Engineer: Which surface of the target does this antibody Fv cover?

Analyst: Mainly a helix and the loop after it, a mix of charged and nonpolar side chains, on a TUG ubiquitin-like domain-containing protein from Onchocercidae. All structures and binding effects here are computed, with none tested experimentally.

Engineer: The target sequence is: MNSVTVICPNSRRCVVKVTPSTQLRKILEEACLKQGFDISTHHLKHQNHTLDLALPFRLTGLPNNATVEMVQSTNVVGGVPVQIHIALQVCL

The starting Fv is: VH: EVQLVESGGGLVQPGGSLRLSCATSGFLFDWHWMSWVRQPPGKALEWLGFIKDELDGETTEYSASVKGRFSISRDNSQSILYLQMNTLRAEDSATYYCARGISSRGFFKYWGQGTSVTVSS VL: DIVMTQSPSSLAVSAGEKVTMSCKSSQSLFDEDLDQDGLAWYQQKPGQSPKLLIYWASRRQSGVPDRFTGSGSGTDFTLTINGVQAEDLAVYYCKQNDTPLTFGGGTKLELK

In silico complex, binder last:
Amino acid sequence: MNSVTVICPNSRRCVVKVTPSTQLRKILEEACLKQGFDISTHHLKHQNHTLDLALPFRLTGLPNNATVEMVQSTNVVGGVPVQIHIALQVCL
Amino acid sequence: EVQLVESGGGLVQPGGSLRLSCATSGFLFDWHWMSWVRQPPGKALEWLGFIKDELDGETTEYSASVKGRFSISRDNSQSILYLQMNTLRAEDSATYYCARGISSRGFFKYWGQGTSVTVSS
Amino acid sequence: DIVMTQSPSSLAVSAGEKVTMSCKSSQSLFDEDLDQDGLAWYQQKPGQSPKLLIYWASRRQSGVPDRFTGSGSGTDFTLTINGVQAEDLAVYYCKQNDTPLTFGGGTKLELK
Repeated sequence: MNSVTVICPNSRRCVVKVTPSTQLRKILEEACLKQGFDISTHHLKHQNHTLDLALPFRLTGLPNNATVEMVQSTNVVGGVPVQIHIALQVCL
Repeated sequence: EVQLVESGGGLVQPGGSLRLSCATSGFLFDWHWMSWVRQPPGKALEWLGFIKDELDGETTEYSASVKGRFSISRDNSQSILYLQMNTLRAEDSATYYCARGISSRGFFKYWGQGTSVTVSS
Repeated sequence: DIVMTQSPSSLAVSAGEKVTMSCKSSQSLFDEDLDQDGLAWYQQKPGQSPKLLIYWASRRQSGVPDRFTGSGSGTDFTLTINGVQAEDLAVYYCKQNDTPLTFGGGTKLELK
């Protein structure tokens, strides 16, 4: 049984149970639901690298029990958020 | 900004049909479940059903009061939610709202202004 | 279906008073996967669409004044308004978040 810990913008932590096939979008969705954030305006980072929300957990390269960060998107284009990353970059 | 705008309401005879639309903007429509909620004049809110997001297969659930008579669908390319209402009865007279939750599970943060449906002879 | 019972159906208060209203469910609303109670409170002012006040039983939605407090767990839930203001005149609905979603009958708040 794997889990991912999401650090939310309010500094609260949300532990999400995952399987190898769990898409990162669903991890974000559960953390948003639990903590009251809008999935449309947020994304996930790990060590300052933006995670591809379409990837299943097994293809992300994240370690078991990884900690990821939920970050608010700062721009929207055509009703769809465009994420601008200004945080430090860290290779996985 | 998130916007939801219902349309298509009006006067209809018992046994008739009507299709409501909910035009949406300001969010990733295909990532969200969408619900329909109605309110008869002077009465409580009633959830009618939802349609799940694209990843969850866009399956639907309905309240017992409308199951078999109402059908929810979505056009993700146009970001429009629909409610097909068949076999209308006088008790279906209400203001109809579309609603979107904070996330997929239905704490409804966003509501349209509503569209009025009157079922009368 | 989970039946949501709100009480009282209406109450009248003077501005500045503390208001408490009840919402009871026919079965526990505790969501074991998310470790929280799936209950929301909505405010509906005359002629307006509903507005989300409280989700997960006790969490205030952004922009909701501190005077609104949600509490309770399991089957018994309470909305408290500590120091009612004129703009709080509305009908308040609770709603449980398990499918099929069901609302309570509402509590109408009026000024004396």

Numbering runs sequentially along each chain, with binder residues marked VH or VL. What happens to binding with VH F27Y/L55Y/I102V?

Analyst: It probably deteriorates. In the template, our best design so far, VH L55 rests against target Q23, R25 and K26, VH I102 meets G36, and VH F27 grazes S40 and G79. The variant has no reliable pose, so the cause is unclear.

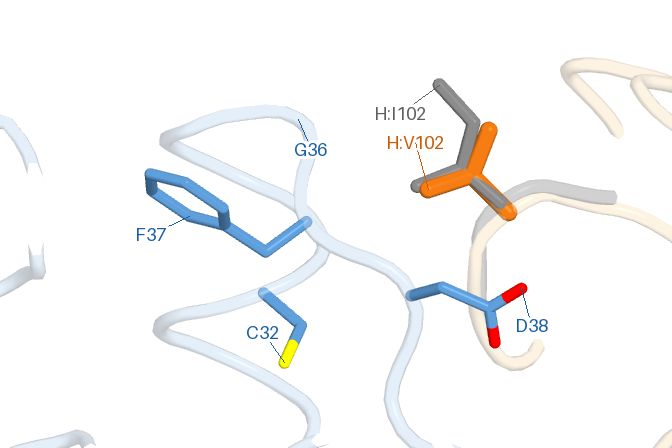
VH I102V near target C32, G36, F37 and D38, with the old side chain gray, the new one orange and target residues blue. Each close-up shows one of several predicted models, with close polar atoms joined by dashes; a bond that most other predictions lack is treated as absent in the text.

Engineer: Does the VH W31Y variant bind less well than the template?

Analyst: Yes, less well, by prediction. VH W31 lies against target R25 and L53 and hydrogen-bonds to R25 through its backbone. Tyrosine yields no dependable pose, which suggests the broader tryptophan ring matters.

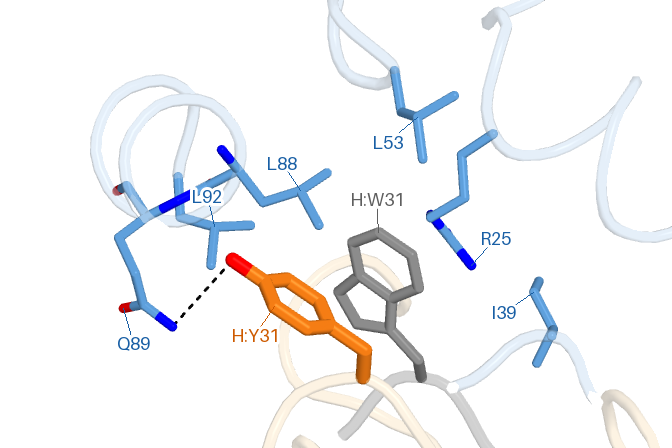
VH W31Y with target R25, I39, L53 and L88.

Engineer: Is binding gained or reduced with VL Q36V/R59V?

Analyst: Reduced, in the prediction. VL Q36 only brushes target K34, but VL R59 hydrogen-bonds to Q35 and the K34 backbone, despite the like charge of R12 nearby. Valine side chains cannot make such bonds, a possible cause, though the variant cannot be placed with confidence.

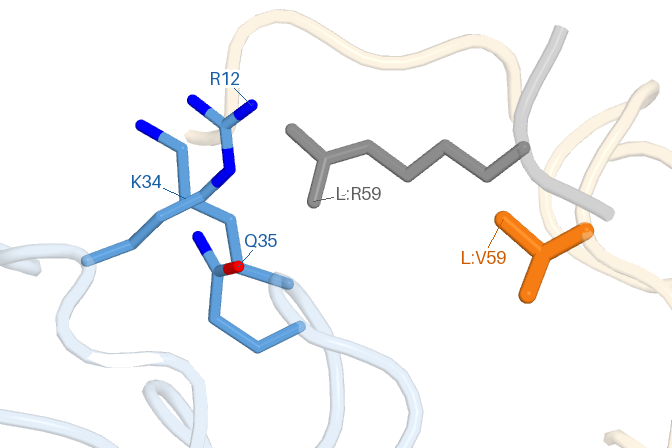
VL R59V with target R12, K34 and Q35.

Engineer: Is weaker binding expected from VH S103A/VL L34N?

Analyst: No, better binding is expected, and this becomes the template. VH A103 adds target C32 to the L33 contact serine made, plausibly because a methyl suits that nonpolar patch. VL N34 gives up leucine's packing on target E30 and L33, only skimming L33 and K34. VH I102 also gains a backbone-to-backbone hydrogen bond with target I39. Neither mutation can take sole credit.

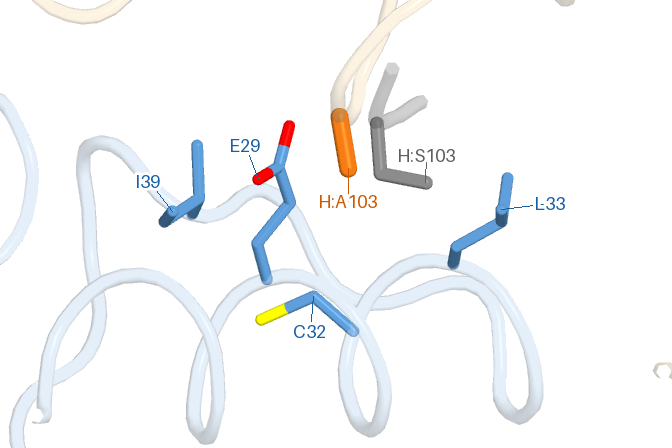
VH S103A with target E29, C32, L33 and I39.

Engineer: Does VH I102F impair binding?

Analyst: No, predicted binding improves greatly, and the mutation is carried forward. Isoleucine packs only against target G36, whereas phenylalanine spreads over L33, G36, F37 and D38 and keeps the backbone bond to I39. VH H32 now meets I39 too. A flat ring seems to fit where the helix runs into the loop.

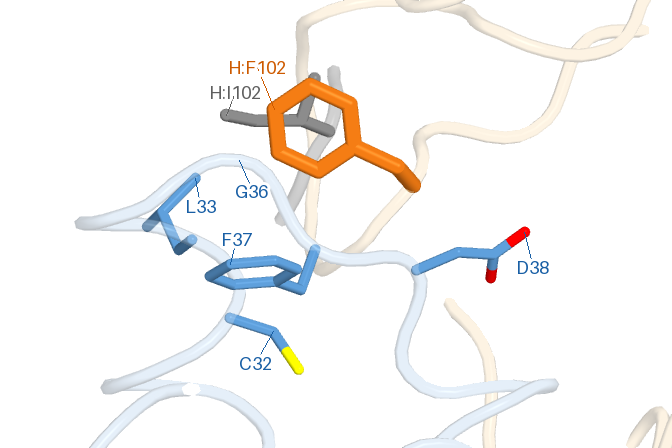
VH I102F with target C32, L33, G36, F37 and D38.

Engineer: What happens to binding with VH S104Y/VL R59L?

Analyst: It probably deteriorates. VH S104 hardly reaches target E29 and L33, while tyrosine lies against both and E30, hydrogen-bonding to the two glutamates. But VL L59 loses arginine's bonds to target Q35 and the K34 backbone. That loss may outweigh the new contacts, though the pair cannot be separated.

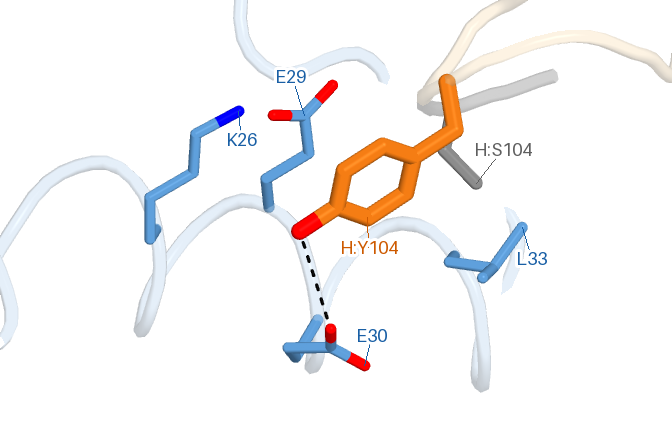
VH S104Y with target K26, E29, E30 and L33.

Engineer: Does the VH F102L variant bind less well?

Analyst: Yes, far less well, according to the model. Leucine retains target G36, F37, D38 and the I39 backbone bond, but misses L33. VH H32 loses I39, and VL R59 its bond to the K34 backbone. With isoleucine also inferior, ring shape apparently offers something that hydrophobicity alone does not.

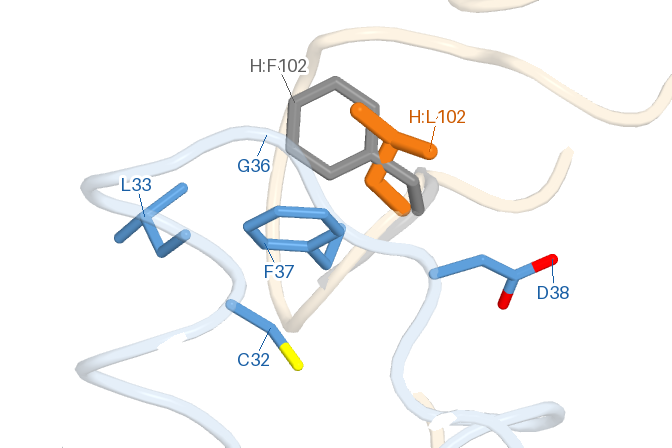
VH F102L with target C32, L33, G36, F37 and D38.

Engineer: Is binding gained or reduced with VH F107Q?

Analyst: Sharply reduced, as modeled. VH F107 presses on target L33, glutamine scarcely touches it, and VH F102 loses that contact as well. A polar amide is presumably poor cover for this leucine.

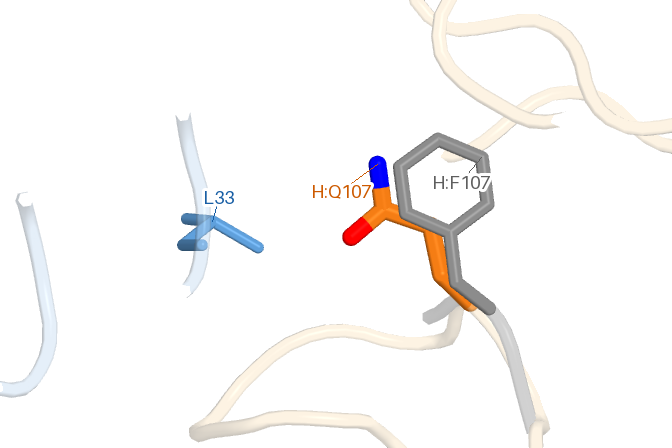
VH F107Q beside target L33.

Engineer: Is weaker binding expected from VH F102L/S104G?

Analyst: Yes, weaker binding is predicted. VH L102 again misses target L33, and VH G104 keeps only a faint contact with E29. The drop is smaller than with VH F102L alone, so glycine may compensate partly, perhaps through the new contacts of VH A103 with target I39 and VL Y55 with Q35.

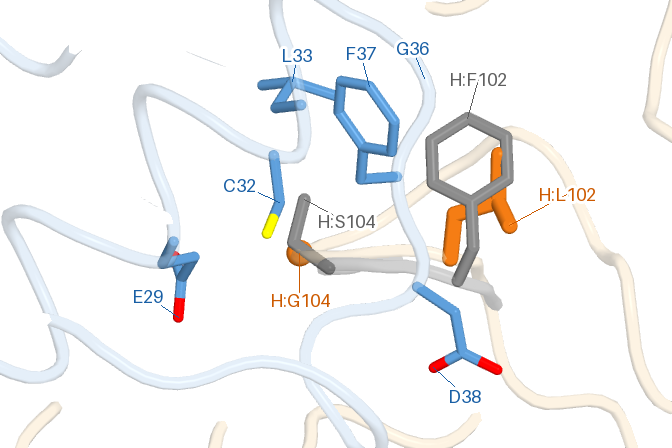
VH F102L/S104G with target E29, C32, L33, G36, F37 and D38.

Engineer: Does VL N34I impair binding?

Analyst: Yes, it is predicted to. Isoleucine sits more snugly on target L33 and K34 than asparagine, but the VH contacts rearrange. VH D53 loses its salt bridge to K26, VH W31 its bond to R25 and VH R100 its bond to S40, although VH L28 and H32 gain bonds to S40. Tighter local packing may come at the expense of the overall fit.

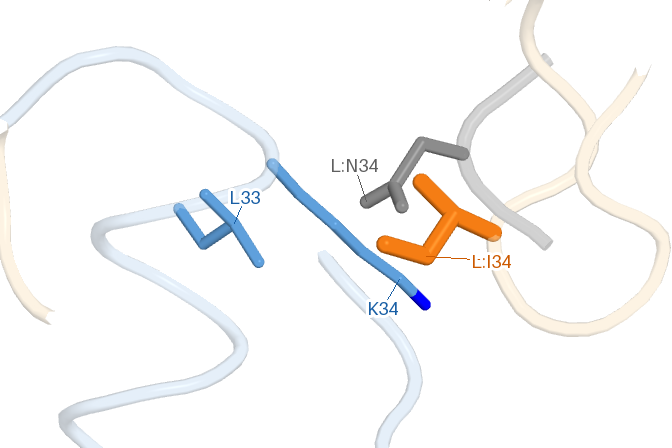
VL N34I with target L33 and K34.

Engineer: What happens to binding with VH F27M/D56E/VL T99Y?

Analyst: It probably improves, making this the template. VH E56 keeps aspartate's salt bridge to target K26, and its longer side chain also lies along that lysine. VH M27 grazes G78 instead of S40, and VL position 99 has no steady contact either way. VH R105 gains a salt bridge to target E29 and VH W31 reaches A54, while VH F102 loses L33 and F37, and VH H32 loses I39. The glutamate is a plausible contributor, but is not isolated.

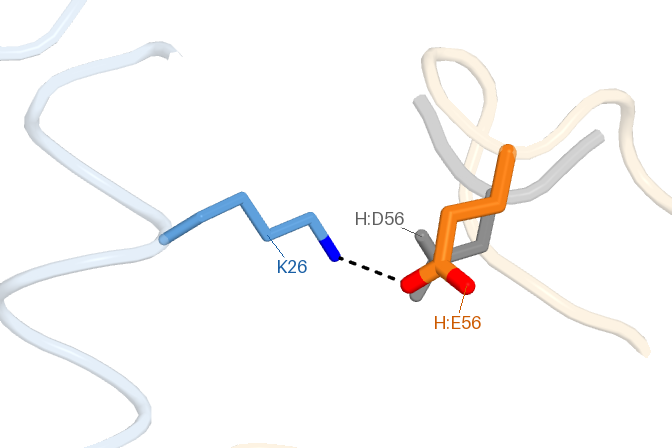
VH D56E beside target K26.

Engineer: Does the VH G26I/VL Y55K variant bind less well?

Analyst: Yes, much less well in the prediction. VH I26 loses glycine's light touch on target G78 and G79, while VL K55, a framework position, still meets G36 as tyrosine does. VH R100 loses its bond to S40, but other contacts form, so the contacts do not explain so large a drop.

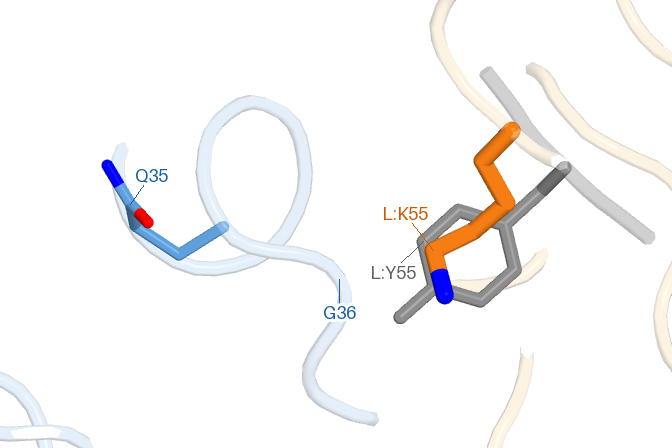
VL Y55K with target Q35 and G36.

Engineer: Is binding gained or reduced with VH D53G/K109R/VL Y55F?

Analyst: Greatly reduced, the model suggests. VH G53 forfeits salt bridges to target R25 and K26, and VH R109 fails to keep lysine's bridge to D38. VL F55 holds G36 and adds Q35. The lost charge pairs are the likeliest cause, though their shares are unknown.

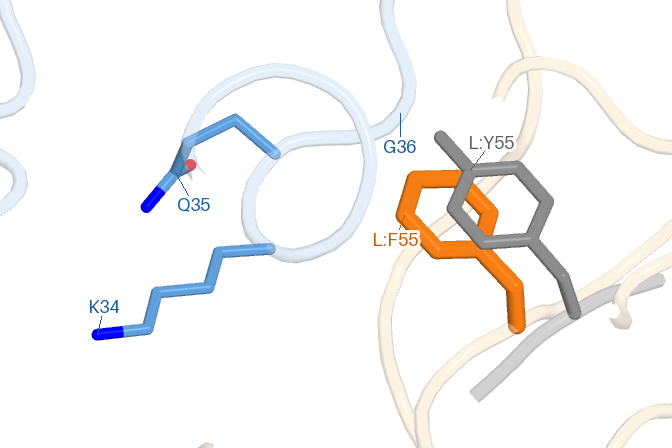
VL Y55F with target K34, Q35 and G36.

Engineer: Is weaker binding expected from VH R100V?

Analyst: Yes, much weaker binding is predicted. VH R100 forms a salt bridge with target D38 and a hydrogen bond with S40. Valine, short and uncharged, makes no lasting contact, so this loop appears to need a long, positive partner.

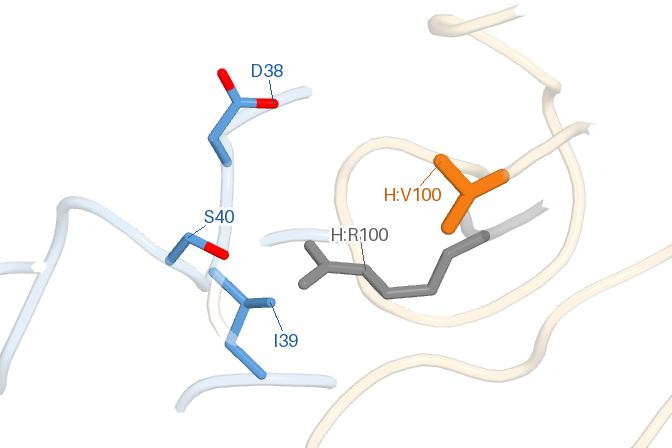
VH R100V with target D38, I39 and S40.

Engineer: Does VH G26A/L55Y/A103G impair binding?

Analyst: Yes, severely, by prediction. In the template, VH G26 skims target G78 and G79, VH L55 covers Q23, R25 and K26, and VH A103 meets C32 and L33. No trustworthy pose emerges for the variant. Both designs carrying VH L55Y behave this way, which casts suspicion on the bulkier ring without isolating it.

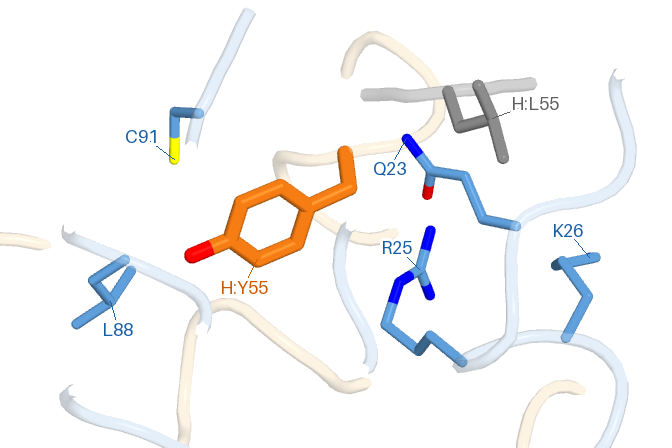
VH L55Y with target Q23, R25, K26, L88 and C91.

Engineer: Which design is best overall?

Analyst: The one carrying VH F27M/D56E/I102F/S103A and VL L34N/T99Y. It has a confidently modeled interface and is predicted to bind far better than the start.

Its sequence is: VH: EVQLVESGGGLVQPGGSLRLSCATSGMLFDWHWMSWVRQPPGKALEWLGFIKDELEGETTEYSASVKGRFSISRDNSQSILYLQMNTLRAEDSATYYCARGFASRGFFKYWGQGTSVTVSS VL: DIVMTQSPSSLAVSAGEKVTMSCKSSQSLFDEDNDQDGLAWYQQKPGQSPKLLIYWASRRQSGVPDRFTGSGSGTDFTLTINGVQAEDLAVYYCKQNDYPLTFGGGTKLELK

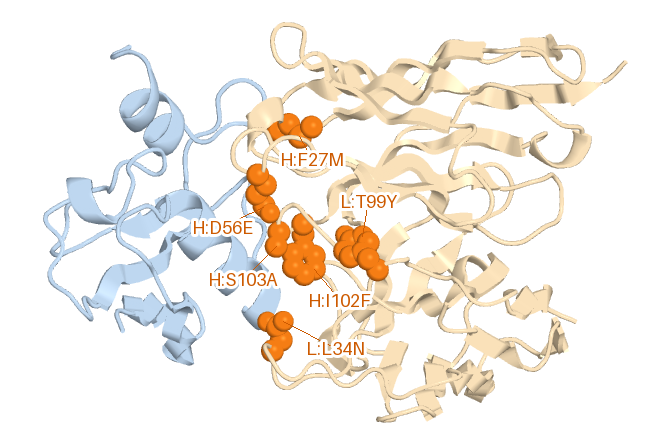
The whole final complex, with the target pale blue, the binder pale orange and side chains that differ from the start as orange spheres.

Engineer: What does this target want from a binder?

Analyst: The predictions favor nonpolar cover from target C32 and L33 into the following loop: phenylalanine at VH 102 and 107 and, less certainly, alanine at VH 103. They also favor tryptophan at VH 31, against target R25 and L53.

Around that core, they favor matched charges. VH R100 answers target D38 and S40, the clearest case. Evidence from combined mutations supports acidic VH 53 and 56 facing target R25 and K26, VH K109 at D38, and VL R59 bonding to Q35 and the K34 backbone.

They argue against aliphatic residues at VH 102, glutamine at VH 107, tyrosine at VH 31 and possibly VH 55, isoleucine at VL 34, and removing those charged partners. Extra contact at one position does not by itself bring better predicted binding.